# Refining a minibinder against Cmr5

The surface this minibinder is meant to cover is a largely helical face of Cmr5, a CRISPR type III-B/RAMP module-associated protein from a Candidatus Bathyarchaeota archaeon. Aromatic and aliphatic side chains lie among charged ones, with loops contributing a few more residues. All structures and effects on binding described here are computed, and none has been measured.

Target sequence: MSLKKMEKSGNSKFVDPRLLSNVFQHILSRRFADAERSIDELEVKIRERGYSEFASGFICALKGIVLMYRAGEQDTFISKLDLNNASMLKRYYREFLEHSKNKLHADYDCGYFSALAEFVHFALKNVDKKG

Starting binder, 89 residues: MPLSARERRIKAAEIGDEIVEALKNNDLEKAEEKVNELKKFPSPAVIQIAIVRVAAYLAKYGKDDEALKEALKELIKILDEEFEKLMSQ

Structure prediction before any mutation:
Amino acid sequence: MSLKKMEKSGNSKFVDPRLLSNVFQHILSRRFADAERSIDELEVKIRERGYSEFASGFICALKGIVLMYRAGEQDTFISKLDLNNASMLKRYYREFLEHSKNKLHADYDCGYFSALAEFVHFALKNVDKKG
Amino acid sequence: MPLSARERRIKAAEIGDEIVEALKNNDLEKAEEKVNELKKFPSPAVIQIAIVRVAAYLAKYGKDDEALKEALKELIKILDEEFEKLMSQ
């Protein structure tokens, strides 16, 4: 099998899912210093593969989520998401994922929405486990 | 000589920083002016960057000044509405 197939397989994901899950687990556990360290580790690995606007947007979104949850205010779109409402999370996952693939968006915005989609997806899986 | 997409995003991030600086100086009129400039960059991510910066400032300094707290919350509401408008496009 060619290297081209490996590049398009599930192993071609932008980031290691385990590292990403650690970030989100730390955020939801309110271990924000640990979340920030995990994001820094993830950023280093991404930069080793070269700069991209997608990657910059992705990292920016992760840092933004930490700040929103650390602030503790329910005044923003992200902080108002009900992480226990599976139907709402499914809808936003679909919407964020669609935005992350929208060719009319700049790559930075696609990266930003991709990280939001991953966050909501992680939260959705936690709801399924509880329920 | 229009700015590239990347240059526009850098400019928008600078505007976000100016919004925070205006709020730190209690210059609400300047902050609103910069919000309006930010709307000229139709980037949902850039709007979110601004929201995050304003919310972080609110959390850090809003406890000590009720007028500032209310102004920052109103600014966040305006930015949220712009984000949702851009997302529906």

Each candidate applies swaps to the working design, the best so far, and is compared with it. Swaps always refer to the binder. The starting design has no reliably predicted placement on Cmr5.

## Candidate 1: R6H and K73F

With R6H in the first helix and K73F in the fourth, the binder ranks worse. Two long, positive side chains become rings. Neither version docks convincingly, so no particular contact explains the drop, and the starting sequence remains the working design.

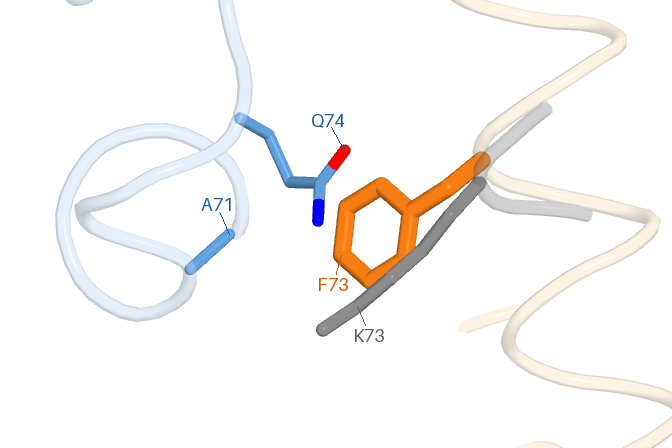
K73F near target Ala71 and Gln74, with the old binder overlaid on the new pose; old side chains are gray, new ones orange and target residues blue. Only one of the repeated predictions is pictured each time, with dashes for its possible hydrogen bonds; a bond that most other predictions lack is treated as absent in the text.

## Candidate 2: S43D and F83I

The calculation disfavors S43D, in a loop, combined with F83I, in the fourth helix. The first adds negative charge, while the second trades a flat aromatic ring for a smaller, branched group. The binder's placement stays uncertain, and both swaps are dropped.

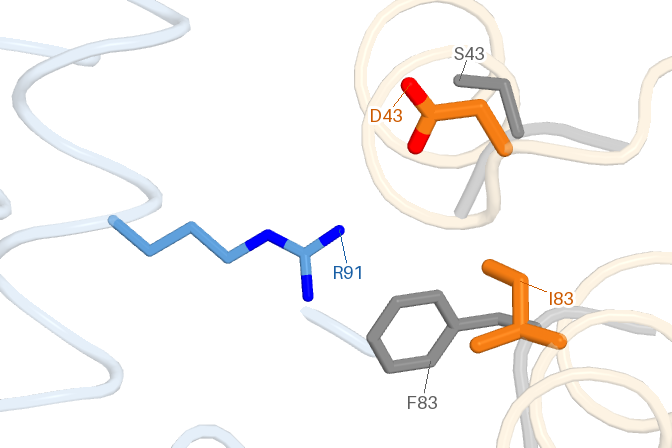
F83I and S43D, shown with target Arg91.

## Candidate 3: A45G and F83Y

A45G in the third helix and F83Y in the fourth are together expected to hurt. Glycine tends to loosen a helix, and tyrosine adds a hydroxyl that needs water or a bonding partner. Either could matter, but there is no dependable interface to inspect.

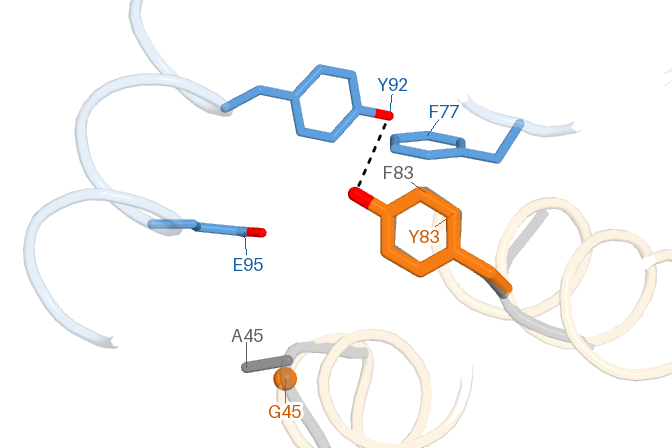
F83Y and A45G, shown with target Phe77, Tyr92 and Glu95.

## Candidate 4: P44E and D80F

Carrying P44E in the third helix and D80F in the fourth, this candidate is expected to be a weaker binder. A rigid proline gives way to a flexible acid, and a short acid to a hydrophobic ring. No clear binding mode emerges, so neither is kept.

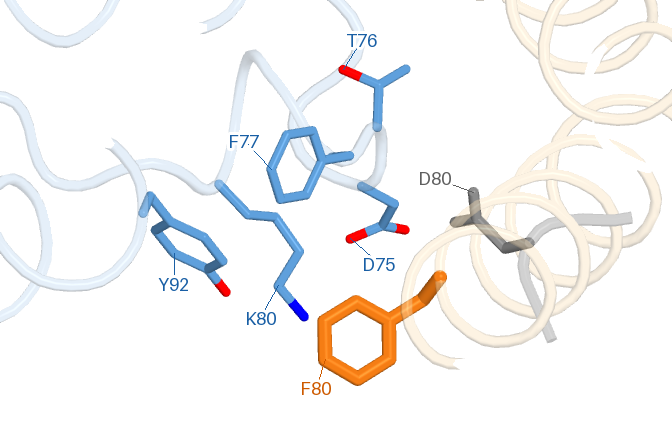
D80F, shown with target Asp75, Thr76, Phe77, Lys80 and Tyr92.

## Candidate 5: P44H and M87T

Pairing P44H with M87T, near the end of the fourth helix, ranks worse. Histidine removes proline's backbone constraint, while threonine is shorter and more polar than methionine. With the docking unresolved, the cost cannot be assigned to either swap.

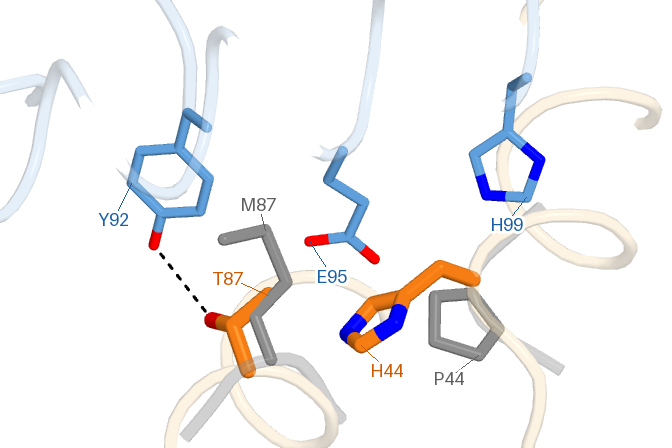
M87T and P44H, shown with target Tyr92, Glu95 and His99.

## Candidate 6: A45W and D80Y

A45W with D80Y is disfavored by the calculation. The third and fourth helices each gain a large aromatic ring, yet the binder finds no definite seat. Extra hydrophobic surface generally pays off only when the target has a matching place for it.

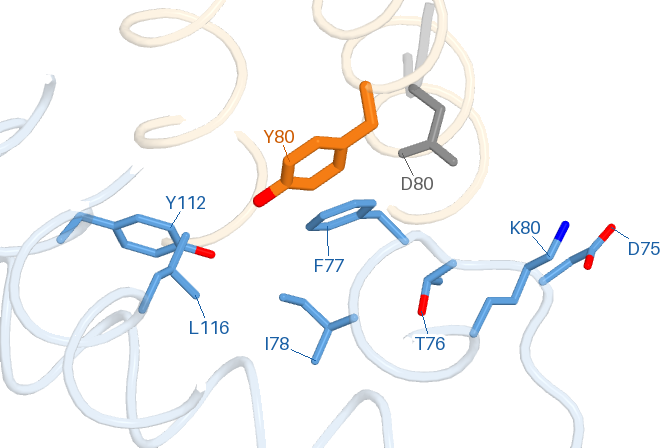
D80Y, shown with target Thr76, Phe77, Ile78, Tyr112 and Leu116.

## Candidate 7: S43A and F83I

S43A alongside F83I is expected to hurt. Alanine removes the loop serine's hydroxyl, and the complex remains poorly defined. Both candidates containing Ile83 have fallen behind, which hints that the ring is useful, although neither tests its loss alone.

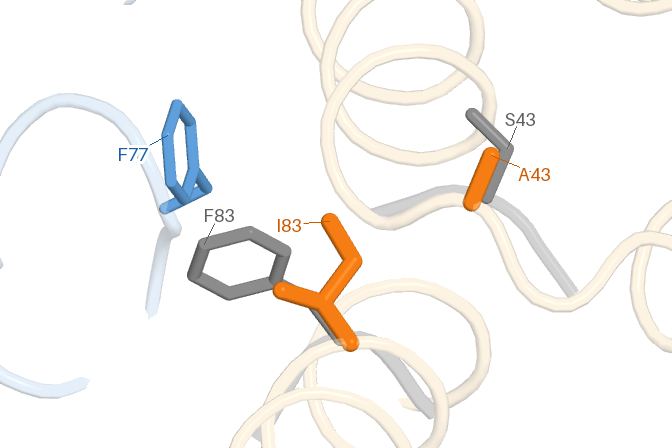
F83I and S43A, shown with target Phe77.

## Candidate 8: R9N and D80Y

The combination of R9N, in the first helix, and D80Y ranks worse. A positive and a negative side chain both become neutral, and position 9 loses much of its reach. The model offers no trustworthy contacts to explain the result.

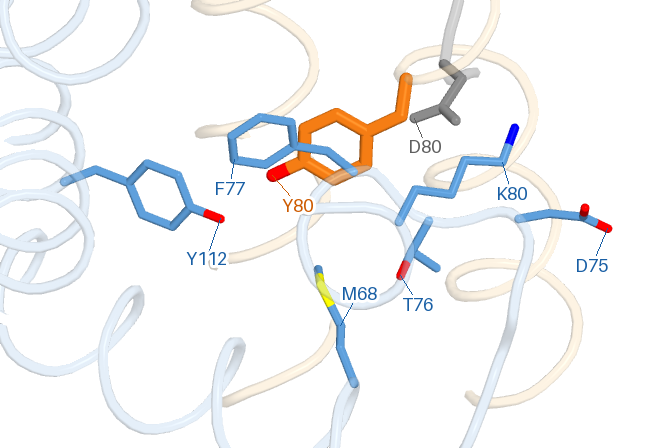
D80Y, shown with target Met68, Asp75, Thr76, Phe77 and Tyr112.

## Candidate 9: R9Y and D80H

R9Y and D80H are expected to make a weaker binder. The same two charged positions now carry rings capable of hydrogen bonding, but the binder's orientation is still in doubt. The working design keeps Arg9 and Asp80.

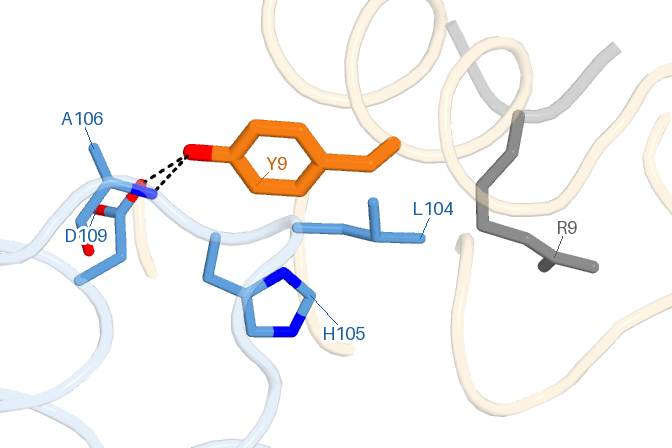
R9Y, shown with target Leu104, His105, Ala106 and Asp109.

## Candidate 10: I76Y and D80R

The calculation disfavors I76Y plus D80R. These swaps sit about a turn apart on the fourth helix, one adding bulk and the other reversing a charge. Docking remains uncertain. Every replacement of Asp80 so far has fared poorly, though always in company with another swap.

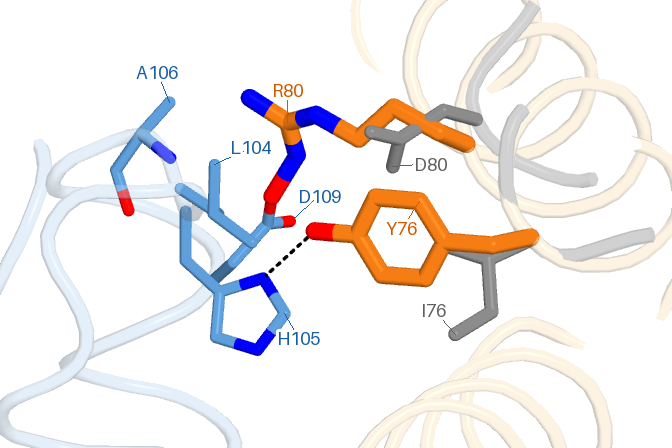
D80R and I76Y, shown with target Leu104, His105, Ala106 and Asp109.

## Candidate 11: R9V and Q48Y

With R9V in the first helix and Q48Y in the third, the candidate ranks worse. Two flexible, polar side chains become more hydrophobic, and valine is also a poorer helix former than arginine. Without a credible complex, the cause stays open.

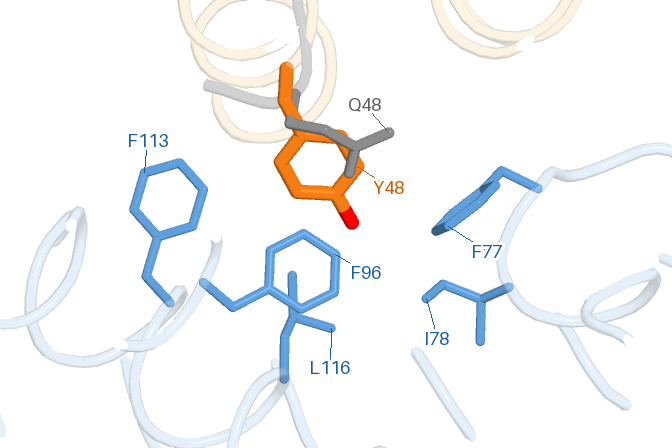
Q48Y, shown with target Phe77, Ile78, Phe96, Phe113 and Leu116.

## Candidate 12: R9F and Q48H

R9F together with Q48H ranks about level with the working design, which stays in place. Phenylalanine removes a charge, while histidine keeps position 48 polar. A tie between two designs that lack a clear placement says little about what either position needs.

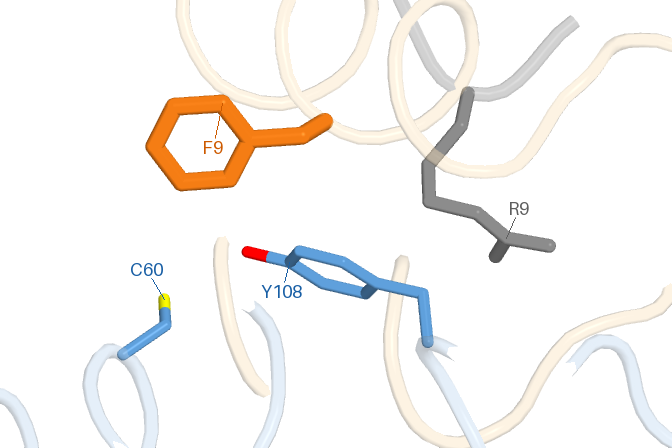
R9F, shown with target Cys60 and Tyr108.

## Candidate 13: R9Q and A45E

R9Q and A45E are expected to hurt as a pair. Removing a positive charge from the first helix and adding a negative one to the third makes the binder more acidic. No reliable interface shows whether that shift is responsible.

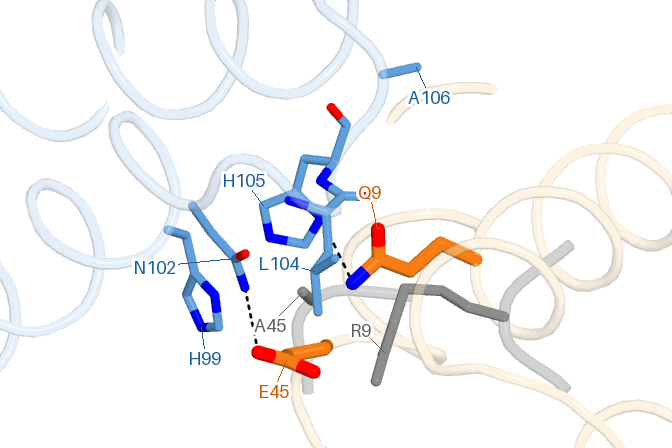
R9Q and A45E, shown with target His99, Asn102, Leu104, His105 and Ala106.

## Candidate 14: A45D and Q48D

Introducing A45D and Q48D is disfavored by the calculation. Aspartates on neighboring turns of the third helix may repel each other and would be costly to bury. This is only an inference, since the binder's position is again unresolved.

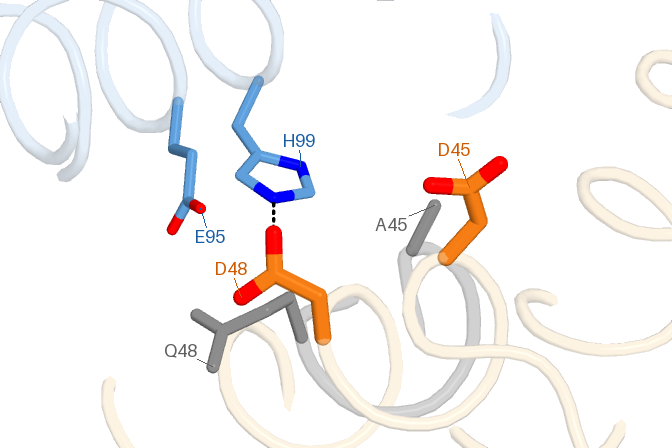
Q48D and A45D, shown with target Glu95 and His99.

## Candidate 15: A45K and V46K

The candidate with A45K and V46K is expected to be a weaker binder. Adjacent small, nonpolar residues in the third helix become long and positive, and no convincing complex forms. Smaller, bulkier, acidic and basic replacements of Ala45 have now all appeared in lower-ranked pairs.

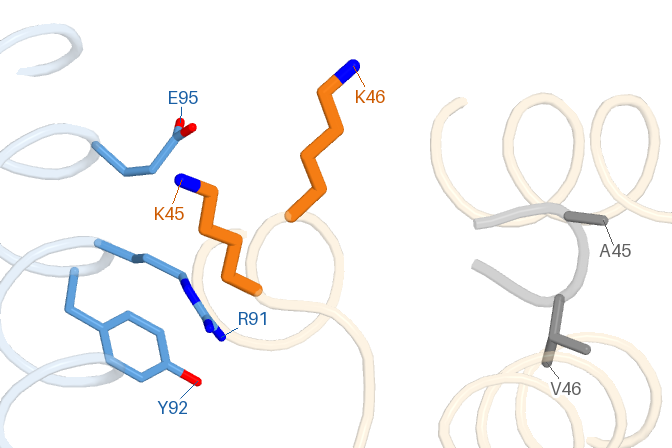
A45K and V46K, shown with target Arg91, Tyr92 and Glu95.

## Candidate 16: Q48N and M87F

Q48N in the third helix with M87F in the fourth ranks far better, and this candidate becomes the working design. Where there was no dependable placement, there is now an interface to read.

Binder Phe87 lies against target Phe77, Tyr92, Glu95 and Phe96, and its backbone hydrogen-bonds to target Arg91. A rigid ring plausibly suits this aromatic cluster better than flexible methionine does. Binder Asn48 keeps glutamine's amide on a shorter arm, hydrogen-bonding to the backbone of target Cys60 and resting against target Tyr112. Both swaps make sensible contacts, but because they arrive together, neither can take the credit alone.

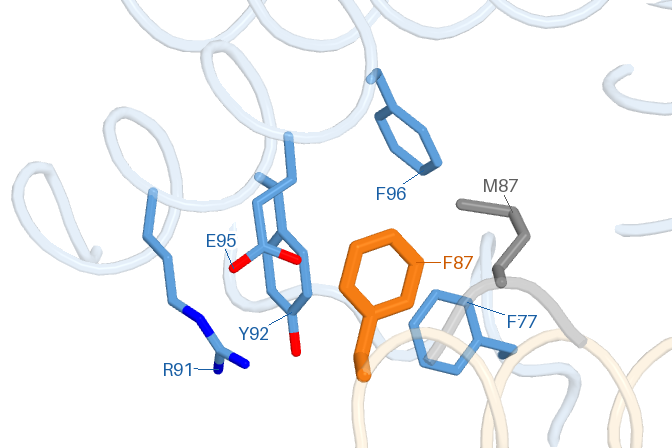
M87F, shown with target Phe77, Arg91, Tyr92, Glu95 and Phe96.

## Candidate 17: V52N and A55G

The calculation favors V52N and A55G, both in the third helix, and they are carried forward with Asn48 and Phe87.

Binder Val52 simply leaned on target Lys63. Asn52 keeps that contact and adds a hydrogen bond to the backbone of target Cys60, something valine's side chain cannot do. Binder Asn48 gives up its own bond to that backbone, instead packing against Cys60 and hydrogen-bonding to target Tyr112. The two amides thus have separate partners, which may account for the gain.

Meanwhile, binder Ala55 was in contact with target Leu67, which Gly55 only grazes. Losing the methyl group might let the helix settle differently, or it might be a cost that Asn52 outweighs.

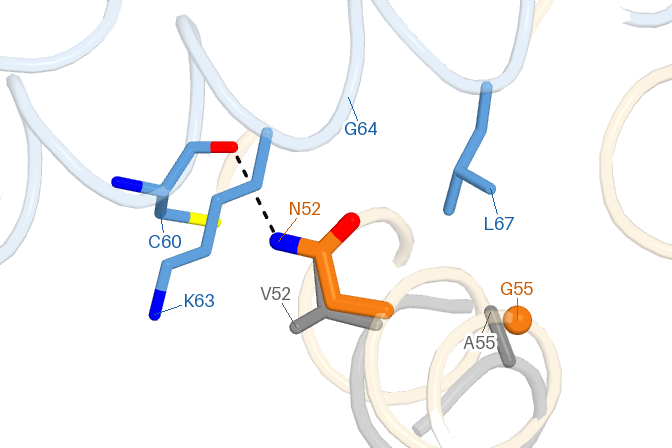
V52N and A55G, shown with target Cys60, Lys63, Gly64 and Leu67.

## Candidate 18: R9F and F87N

With R9F and F87N, the binder is expected to be much weaker, and neither swap is kept. The model can no longer place it with confidence.

In the working design, binder Arg9 forms a salt bridge with target Glu53 and lies along target Tyr108. Phenylalanine cannot supply that charge pairing. Binder Phe87 nestles among target Phe77, Tyr92, Glu95 and Phe96, where a small, polar asparagine would probably fit poorly. Either loss could be serious. The tie involving R9F in candidate 12 does not clear that swap, since there was then no defined interface to lose.

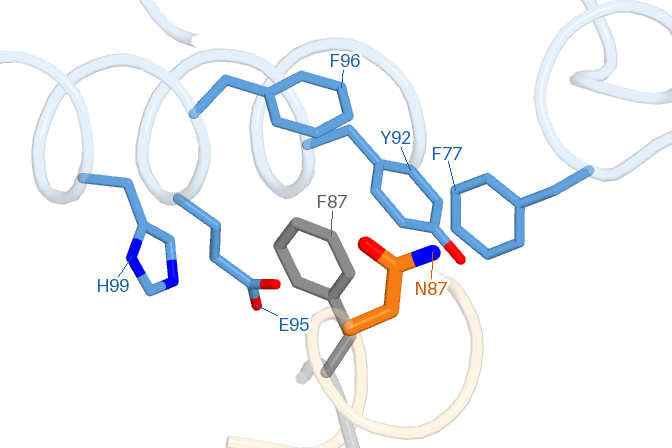
F87N overlaid on the earlier design's pose, with target Phe77, Tyr92, Glu95, Phe96 and His99.

## The resulting design

Candidate 17 is the best overall, combining Q48N, V52N, A55G and M87F. It ranks far better than the start and has a confidently predicted interface.

Final sequence: MPLSARERRIKAAEIGDEIVEALKNNDLEKAEEKVNELKKFPSPAVINIAINRVGAYLAKYGKDDEALKEALKELIKILDEEFEKLFSQ

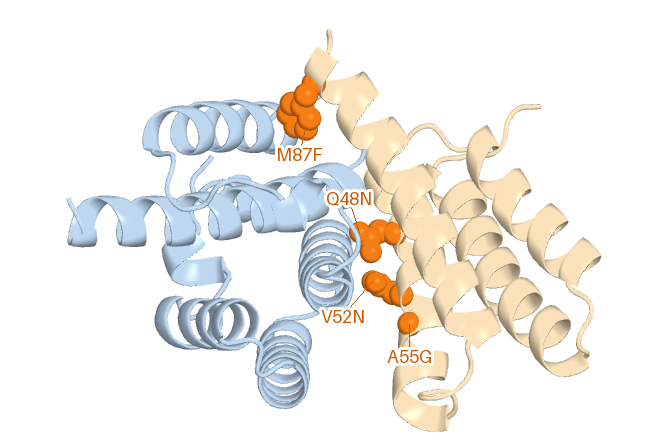
The whole final complex, with the target pale blue, the binder pale orange and side chains that differ from the start as orange spheres.

## What Cmr5 wants from a binder

The predictions favor a hydrophobic face on the binder's fourth helix. Phe87 meets the target's aromatic cluster, while Phe83 touches target Phe77, Ile78, Tyr112 and Leu116. Binder Leu86 covers target His99 and Phe113, and Ile76 and Leu79 meet target Met68. Along the same helix, binder Asp80 hydrogen-bonds to the backbone of target Phe77, Glu84 rests against that residue, and the backbone of Lys73 bonds to target Gln74.

On the third helix, they favor compact residues and short amides. Binder Pro44, Ala45 and Ile49 fit against the patch formed by target Tyr108, Asp109, Tyr112 and Phe113, while Asn48 and Asn52 hydrogen-bond to target Tyr112 and the Cys60 backbone, respectively. Outside this helix, binder Ser43 bonds to target Asp109, and the long, positive Arg9 reaches target Glu53.

The predictions argue against giving up the charge at binder position 9 together with the ring at 87. More tentatively, they discourage bulk or charge at 45 and replacing Pro44, Asp80 or Phe83. Those warnings come from paired swaps in designs without a settled placement, so they do not establish what any single position requires.